Target, a DUF4358 domain-containing protein from Paenibacillus: MKTSEIVDKIKEEVELPMLLSVSGEQVKDSYYFDPSELIAEGSYNQAMMNTKATELVVVKLKSDKHYDAVKEGLTKRAEDIIKTFSQYLPDQHEDAKNYQIVRQGNYVMLSISHDQEAIKKVFDSFFK

Starting design, a 63-residue minibinder with three helices: SELERLLEEGRRRWKEAYPNFDPDLVEQDIEEWQAYVREEVEKEGDPEEVYRRHLRSNLPGGQ

Here is the predicted structure of the unmutated complex.
């Protein structure tokens, strides 16, 4: 199954702000790992608006050995977003602090949103 | 036009929604939002439906 299929289902079931798909060198800059080395396939979606902390990343690892490096990079991304909103928009700052990194097999998701439980339910539904 | 009136109304509501945020960043967001809505309407979308959907999801309490 494609990671974009998972993302599309999440966006269908959960109302989210406008997201922008990120690719190429911007992925390395945001997530602190080289997807060509670690990721078989991935979908990286960042908030389009400066006023939103929303993030939705779903990746398939090339191997389970890459999980720690990918989790570390996703964690650093979440920490960057937390810092961005530390002085502005308290509701977005709280959402960012409530980020989640969820793993199912070789699939890993980072999400920041107003309804993390709903997003996790949809993500998990692909693996049951 | 109906679209331009809606986009101008949205600009006003954006500025009202974020009075304590960096006004240059708010303006940048408004411009990107307007461009996105124009593109969605070009895809045979209903201007009012596209406007309402993408305004609500980007303002406080709407996500």
């Amino acid at each position: 199954m494609k990671t974009s299929e998972i993302v599309d289902k999440i966006k269908e079931e959960v109302e989210l702000p406008m997201l922008l798909s990120v690719s190429g060198e911007q992925v390395k800059d945001s997530y602190y790992f080289d997807p060509s080395e670690l990721i078989a396939e991935g979908s990286y979606n960042q908030a389009m608006m400066n006023t939103k902390a929303t993030e939705l990343v779903v990746v398939k690892l090339k191997s389970d050995k890459h999980y720690d490096a990918v989790k570390e990079g996703l964690t650093k991304r979440a920490e960057d977003i937390i810092k961005t909103f530390s002085q502005y928009l308290p509701d977005q700052h709280e959402d960012a602090k409530n980020y989640q990194i969820v793993r199912q097999g070789n699939y890993v998701m980072l999400s920041i949103s107003h309804d993390q439980e709903a997003i996790k339910k949809v993500f998990d539904s692909f693996f049951k | 036009s109906e679209l331009e009136r809606l986009l101008e109304e949205g600009r006003r509501r954006w500025k009202e929604a974020y009075p304590n945020f960096d006004p240059d960043l708010v303006e940048q967001d408004i411009e990107e939002w307007q461009a996105y809505v124009r593109e969605e309407v070009e895809k045979e979308g209903d201007p009012e439906e596209v406007y309402r959907r993408h305004l609500r999801s980007n303002l406080p309490g709407g996500q």

The site consists mostly of loops. The binder's helix 2 lies against target Met48, Met49, Asn50 and Thr51, the loop before that helix reaches target Tyr88 and Leu89, and helix 3 and the tail meet target Glu15, Met18 and His114.

Every structure here is predicted, and every binding outcome is inferred from those predictions, not measured. Each step mutates the incumbent, the best design so far. Residues belong to the binder unless marked as the target's.

## Step 1

Problem: What does Gln28His/Asp29Leu do in helix 2?

Solution: It is predicted to bind worse, so the starting design stays. Gln28 and Asp29 both hydrogen-bond to target Asn50, and Asp29 also bonds to the backbone of target Asn50 and Thr51. Leucine's side chain cannot form such bonds, a plausible cost, though the variant has no reliable pose to inspect.

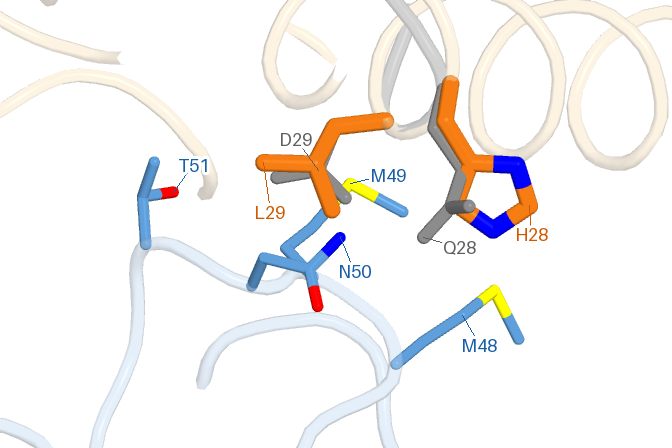
Gln28His/Asp29Leu overlaid on the earlier pose by target Met48 to Thr51, with old side chains gray, new ones orange and target residues blue. Dashes in these pictures mark polar contacts in a single prediction; some don't hold up in repeat predictions, and the text doesn't count them.

## Step 2

Problem: How does Trp33Met/Asn58Tyr, in helices 2 and 3, fare?

Solution: The pair is predicted to bind worse and is dropped. Trp33 rests against target Met18 and Met49, and Asn58 against target Met18. Reshaping both may spoil the fit around these methionines, but the variant's placement is uncertain.

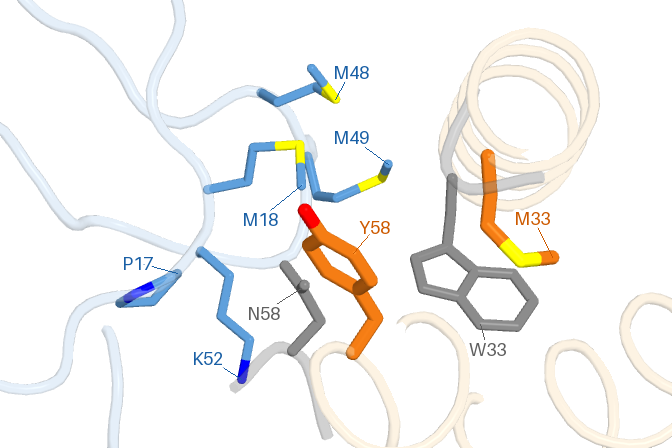
Trp33Met/Asn58Tyr near target Met18, Met48 and Met49.

## Step 3

Problem: What follows when Asp29Ala/Arg56Met removes a charge from each of helices 2 and 3?

Solution: Predicted binding is worse, and the incumbent stands. Alanine cannot supply Asp29's hydrogen bonds, nor methionine Arg56's salt bridge to target Glu15. With no dependable model of the complex, either loss could matter.

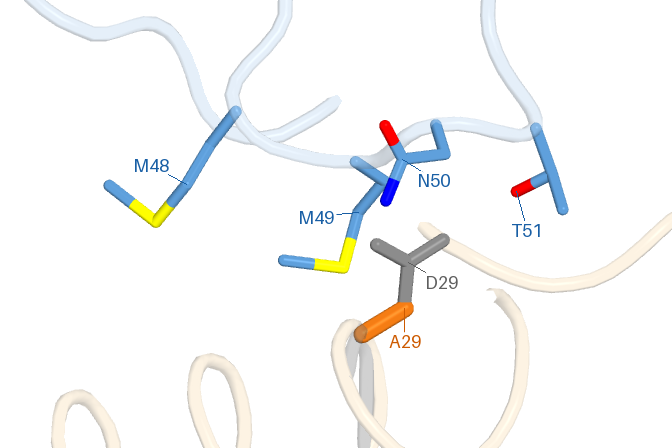
Asp29Ala superimposed on the earlier pose, beside target Met48 to Thr51.

## Step 4

Problem: What about Asp29Asn alone?

Solution: This mutation is predicted to bind worse and is discarded. Asparagine keeps aspartate's size, yet no convincing pose emerges. It swaps a charged oxygen for an amide nitrogen, which suggests that the backbone at target Asn50 and Thr51 prefers a carboxylate to accept its hydrogen bonds.

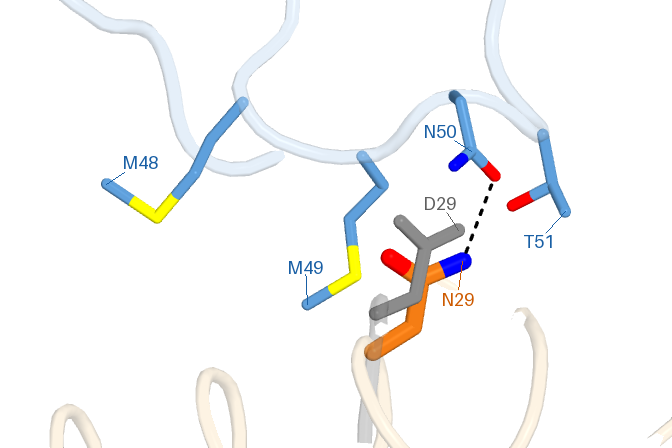
Asp29Asn with target Met48 to Thr51.

## Step 5

Problem: How does Glu39Lys/Ser57Arg, adding positive charge to helices 2 and 3, compare?

Solution: It is predicted to bind better and becomes the incumbent. Ser57 only grazes the site, whereas the longer Arg57 lies against target Glu15 and hydrogen-bonds to the backbone of target Leu16, although Trp33 loses target Met18. Position 39 makes no lasting contact in either form, so arginine may be the reason, but it is not tested alone.

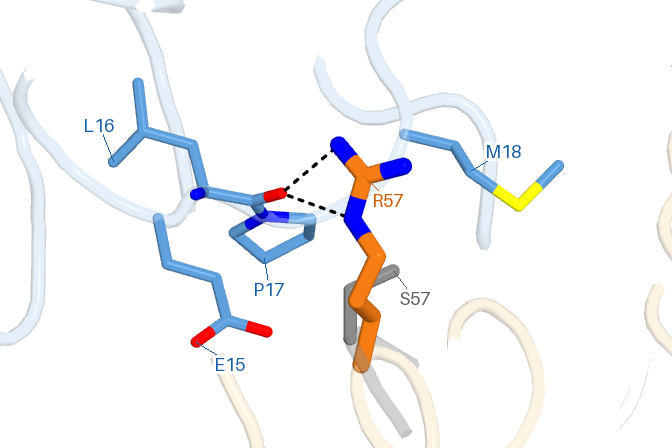
Ser57Arg beside target Glu15 to Met18.

## Step 6

Problem: What comes of Arg57Val/Gln63His, in helix 3 and the tail?

Solution: The variant is predicted to bind worse, so Arg57 and Gln63 stay. Valine touches target Glu15, Leu16 and Pro17 but lacks arginine's backbone bond, and histidine loses glutamine's contact with target His114. New hydrogen bonds from Asp29 to target Thr51 and from Asn58 to target Met18 apparently do not compensate.

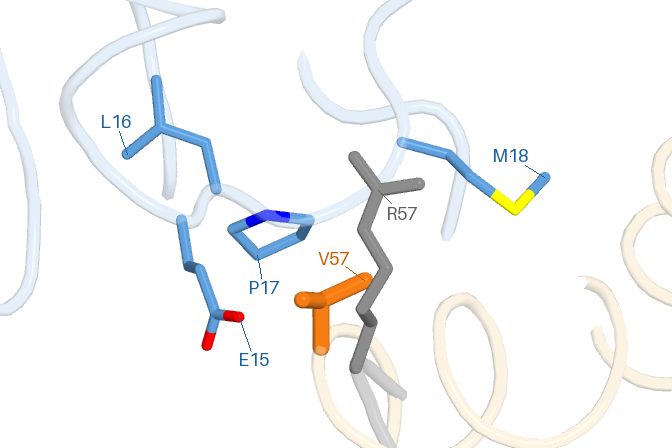
Arg57Val beside target Glu15 to Met18.

## Step 7

Problem: Where does Tyr36Met/Asn58Ile, in helices 2 and 3, lead?

Solution: To far worse predicted binding, and it is rejected. Tyr36 leans on target Met18, while Asn58 just brushes target Met18, Met49 and Lys52. The variant cannot be placed reliably, and these modest contacts do not explain so large a drop.

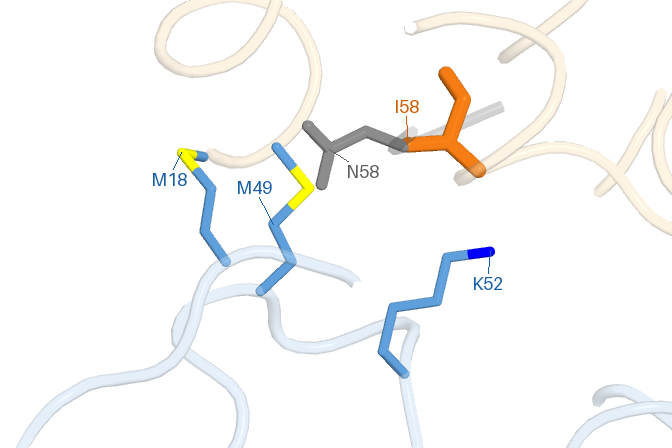
Asn58Ile among target Met18, Met49 and Lys52.

## Step 8

Problem: What happens with Arg56Met/Gln63Met, in helix 3 and the tail?

Solution: The design is predicted to bind worse and is set aside. Neither residue at position 56 now holds a target contact. Met63 trades Gln63's contact with target His114 for target Glu15, Leu16 and Pro17, hinting, as in step 6, that the histidine is worth reaching.

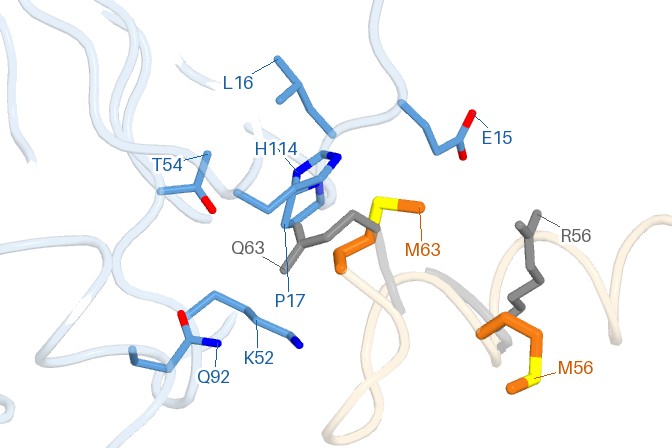
Arg56Met/Gln63Met with target residues including Glu15, Leu16, Pro17 and His114.

## Step 9

Problem: What is the effect of Trp14Tyr/Glu32Lys, in helices 1 and 2?

Solution: Predicted binding is better, and both mutations carry forward. Tyr14 keeps tryptophan's contact with target Met49 and adds a hydrogen bond to target Thr51. Where Glu32 hardly reaches, Lys32 lies along target Met48 and bonds to its backbone, as suits an amine facing a carbonyl. Trp33 and Asn58 also gain contact with target Met49. Either mutation, or both, may be responsible.

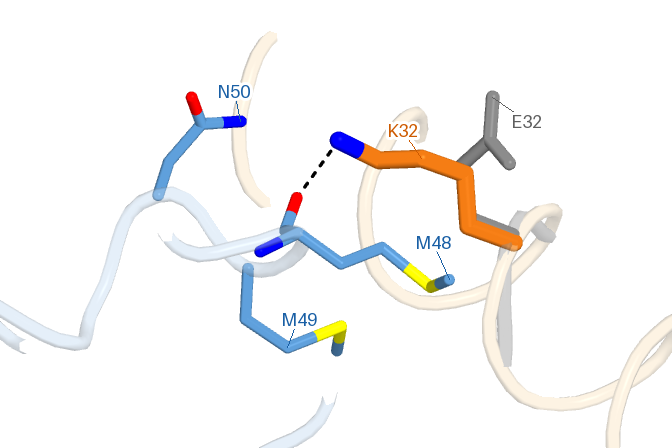
Glu32Lys by target Met48, Met49 and Asn50.

## Step 10

Problem: How does Tyr18Asn/Asp29Tyr, in the first loop and helix 2, turn out?

Solution: It is predicted to bind far worse and is not kept. The ring covering target Thr51 and Leu89 is removed, and a bulky one replaces the aspartate bonded to target Asn50. Both could hurt, though no trustworthy pose shows how.

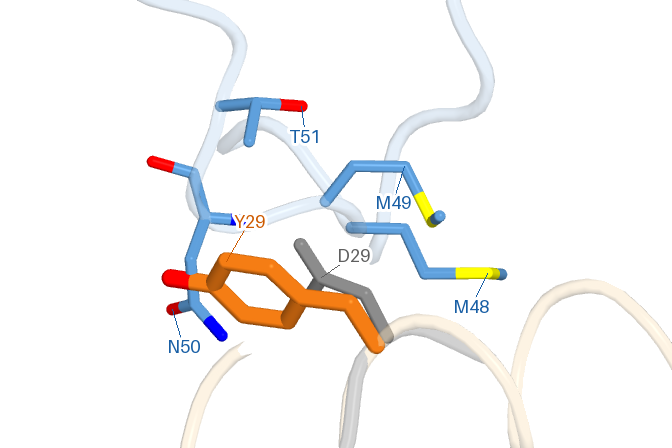
Asp29Tyr overlaid on the earlier pose, near target Met48 to Thr51.

## Step 11

Problem: And Asp29Ser/Gln63Tyr, in helix 2 and the tail?

Solution: This pair is also predicted to bind far worse, leaving the incumbent in place. Serine is probably too short to reproduce Asp29's bonds, and tyrosine displaces a glutamine that now hydrogen-bonds to target His114. The new contacts cannot be assigned with confidence.

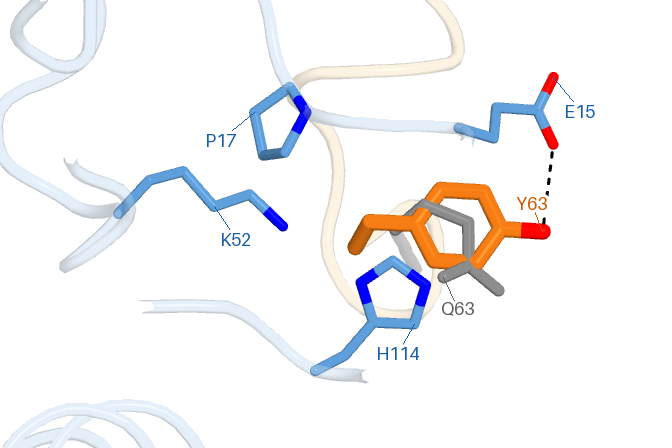
Gln63Tyr near target Glu15, Pro17, Lys52 and His114.

## Step 12

Problem: What does Asp22Pro do in the first loop?

Solution: The mutant is predicted to bind better and takes over as incumbent. Asp22 has no stable partner, whereas proline's ring sits against target Tyr88. Asp29 regains its bond to the backbone of target Thr51, and the backbone bond to target Lys52 passes from Arg57 to Gly62. Proline may help both by covering an aromatic surface and by stiffening the loop.

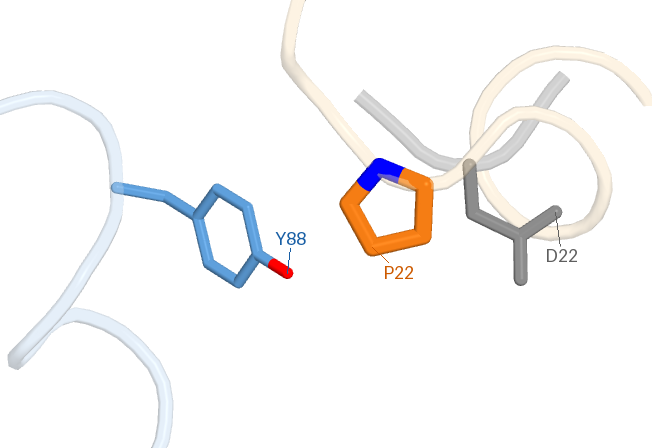
Asp22Pro next to target Tyr88.

## Step 13

Problem: How do the loop mutations Phe21Tyr/Leu59Phe compare?

Solution: Together they give far worse predicted binding and are dropped. Tyr21 keeps phenylalanine's contacts and adds a bond to the backbone of target Asn50. However, positions 59 and 62 lose their backbone bonds to target Lys52, and Gln63 its bond to target His114. The loosened tail may be the cost, or burying a hydroxyl may be.

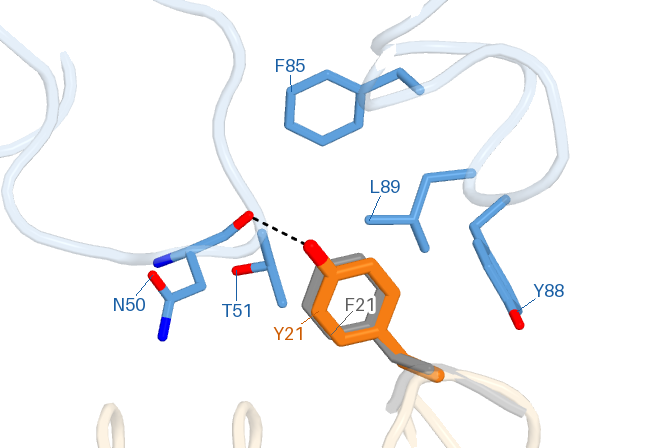
Phe21Tyr among target Asn50, Thr51, Phe85, Tyr88 and Leu89.

## Step 14

Problem: What results from Asp29Gln/Arg57Tyr, in helices 2 and 3?

Solution: The incumbent stays, as this variant is predicted to bind far worse. Glutamine is uncharged and longer than the aspartate bonded to target Asn50 and Thr51, and tyrosine may not reproduce Arg57's bond to target Leu16. No settled pose is available to check either idea.

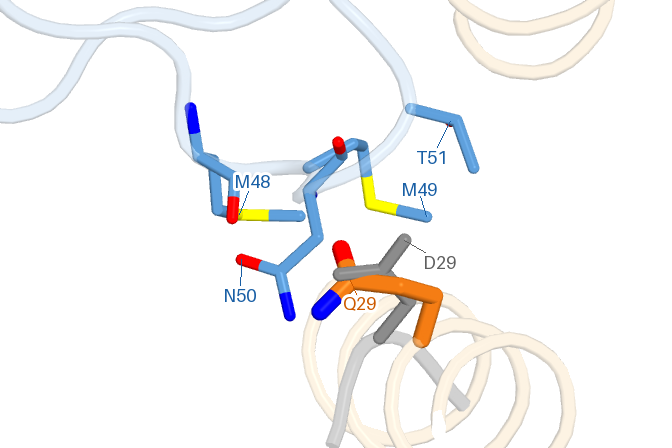
Asp29Gln with target Met48 to Thr51.

## Step 15

Problem: How does Leu55Arg, in helix 3, fare?

Solution: It is predicted to bind worse, so leucine remains. Neither side chain steadily touches the target, yet Asp29 loses its bond to target Thr51, Gly62 its bond to target Lys52, and Gln63 its contact with target Glu15. The effect seems indirect, perhaps through the binder's own packing.

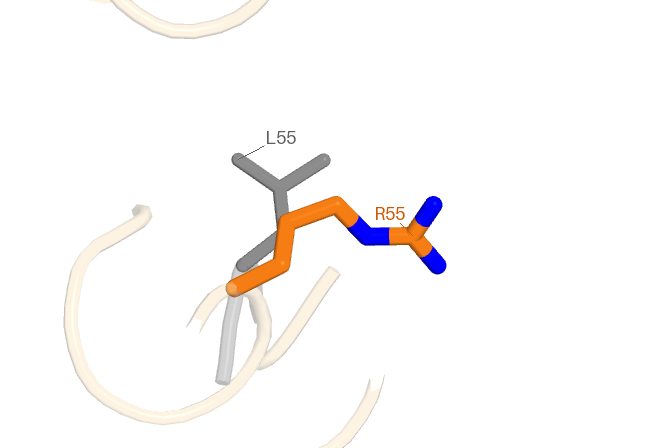
Leu55Arg, with no target residue near enough to draw.

## Step 16

Problem: What does Phe21Leu change in the first loop?

Solution: Predicted binding becomes far worse, and phenylalanine is retained. Leucine still meets target Tyr88 and Leu89 but no longer reaches target Asn50 and Thr51. The bonds from Asp29 to target Thr51 and Gly62 to target Lys52 also disappear. The phenyl ring apparently bridges two target loops that the smaller leucine cannot span.

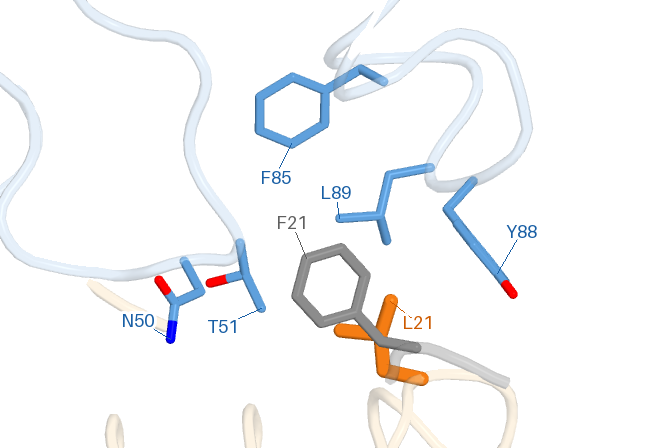
Phe21Leu among target Asn50, Thr51, Phe85, Tyr88 and Leu89.

## Step 17

Problem: What comes of Leu25Ala/Tyr36Glu/Glu42Ala, all in helix 2?

Solution: The trio is predicted to bind better and is adopted. Ala25 preserves leucine's packing and backbone bond with target Asn50. Glu36 keeps tyrosine's contact with target Met18 and adds target Met48, presumably through its methylene groups, while position 42 stays off the interface. These small differences do not clearly explain the gain or single out a mutation.

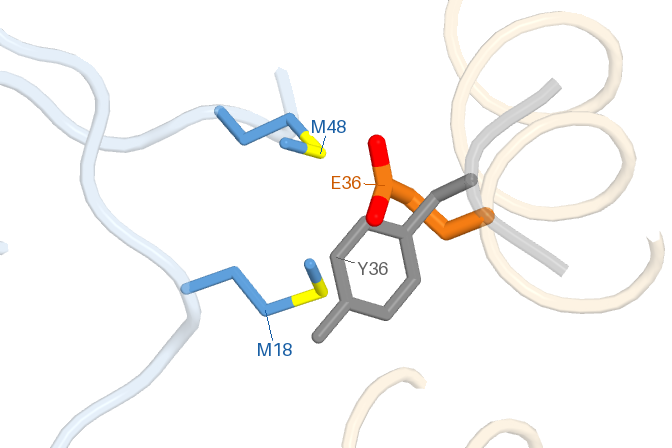
Tyr36Glu beside target Met18 and Met48.

## Step 18

Problem: What happens with Phe21Ser/Asp29Gly, in the first loop and helix 2?

Solution: The variant is predicted to bind far worse and is rejected. It removes both the ring touching target Asn50, Thr51, Phe85, Tyr88 and Leu89 and the carboxylate bonded to the target backbone, which probably explains why no credible pose emerges.

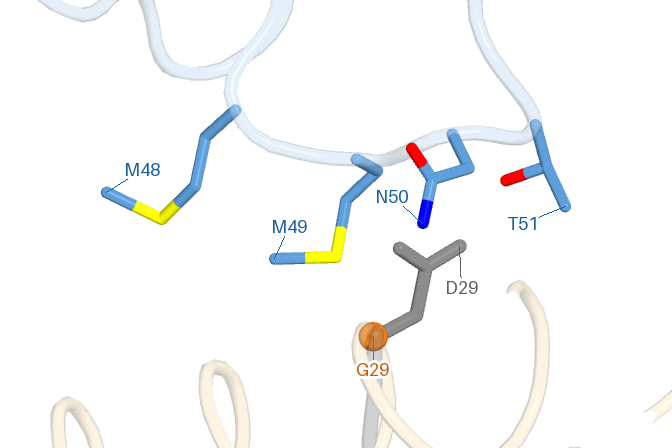
Asp29Gly superimposed on the earlier pose, by target Met48 to Thr51.

## The resulting design

The best design comes from step 17 and carries Trp14Tyr/Asp22Pro/Leu25Ala/Glu32Lys/Tyr36Glu/Glu39Lys/Glu42Ala/Ser57Arg. It is predicted to bind far better than the start, with a confidently modelled interface.

Its sequence: SELERLLEEGRRRYKEAYPNFPPDAVEQDIEKWQAEVRKEVAKEGDPEEVYRRHLRRNLPGGQ

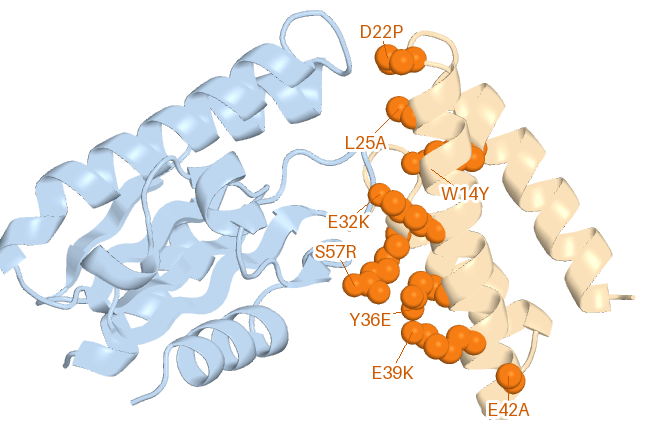
The whole final complex, with the target pale blue, the binder pale orange and side chains that differ from the start as orange spheres.

## What this target wants

The predictions favor a short carboxylate at position 29, hydrogen-bonded to target Asn50 and Thr51, and a phenyl ring at position 21, joining that loop to target Phe85, Tyr88 and Leu89. Every variant lacking Asp29 or Phe21 is predicted to bind worse, even the conservative single mutations Asp29Asn and Phe21Leu. Tyr18 and Pro22 extend the nonpolar cover.

Around this core, they favor hydrogen-bond donors: Tyr14 for target Thr51, and Lys32 and Arg57 for the backbone of target Met48 and Leu16, though none is tested alone. Trp33, Glu36 and Asn58 fit against the target's methionines, while the tail offers its backbone to target Lys52 and Gln63 to target His114.

The predictions argue against an arginine in place of Leu55 and, more tentatively, against larger or more hydrophobic residues at positions 58 and 63. They also disfavor gaining a new contact at the expense of the hydrogen bonds already in place.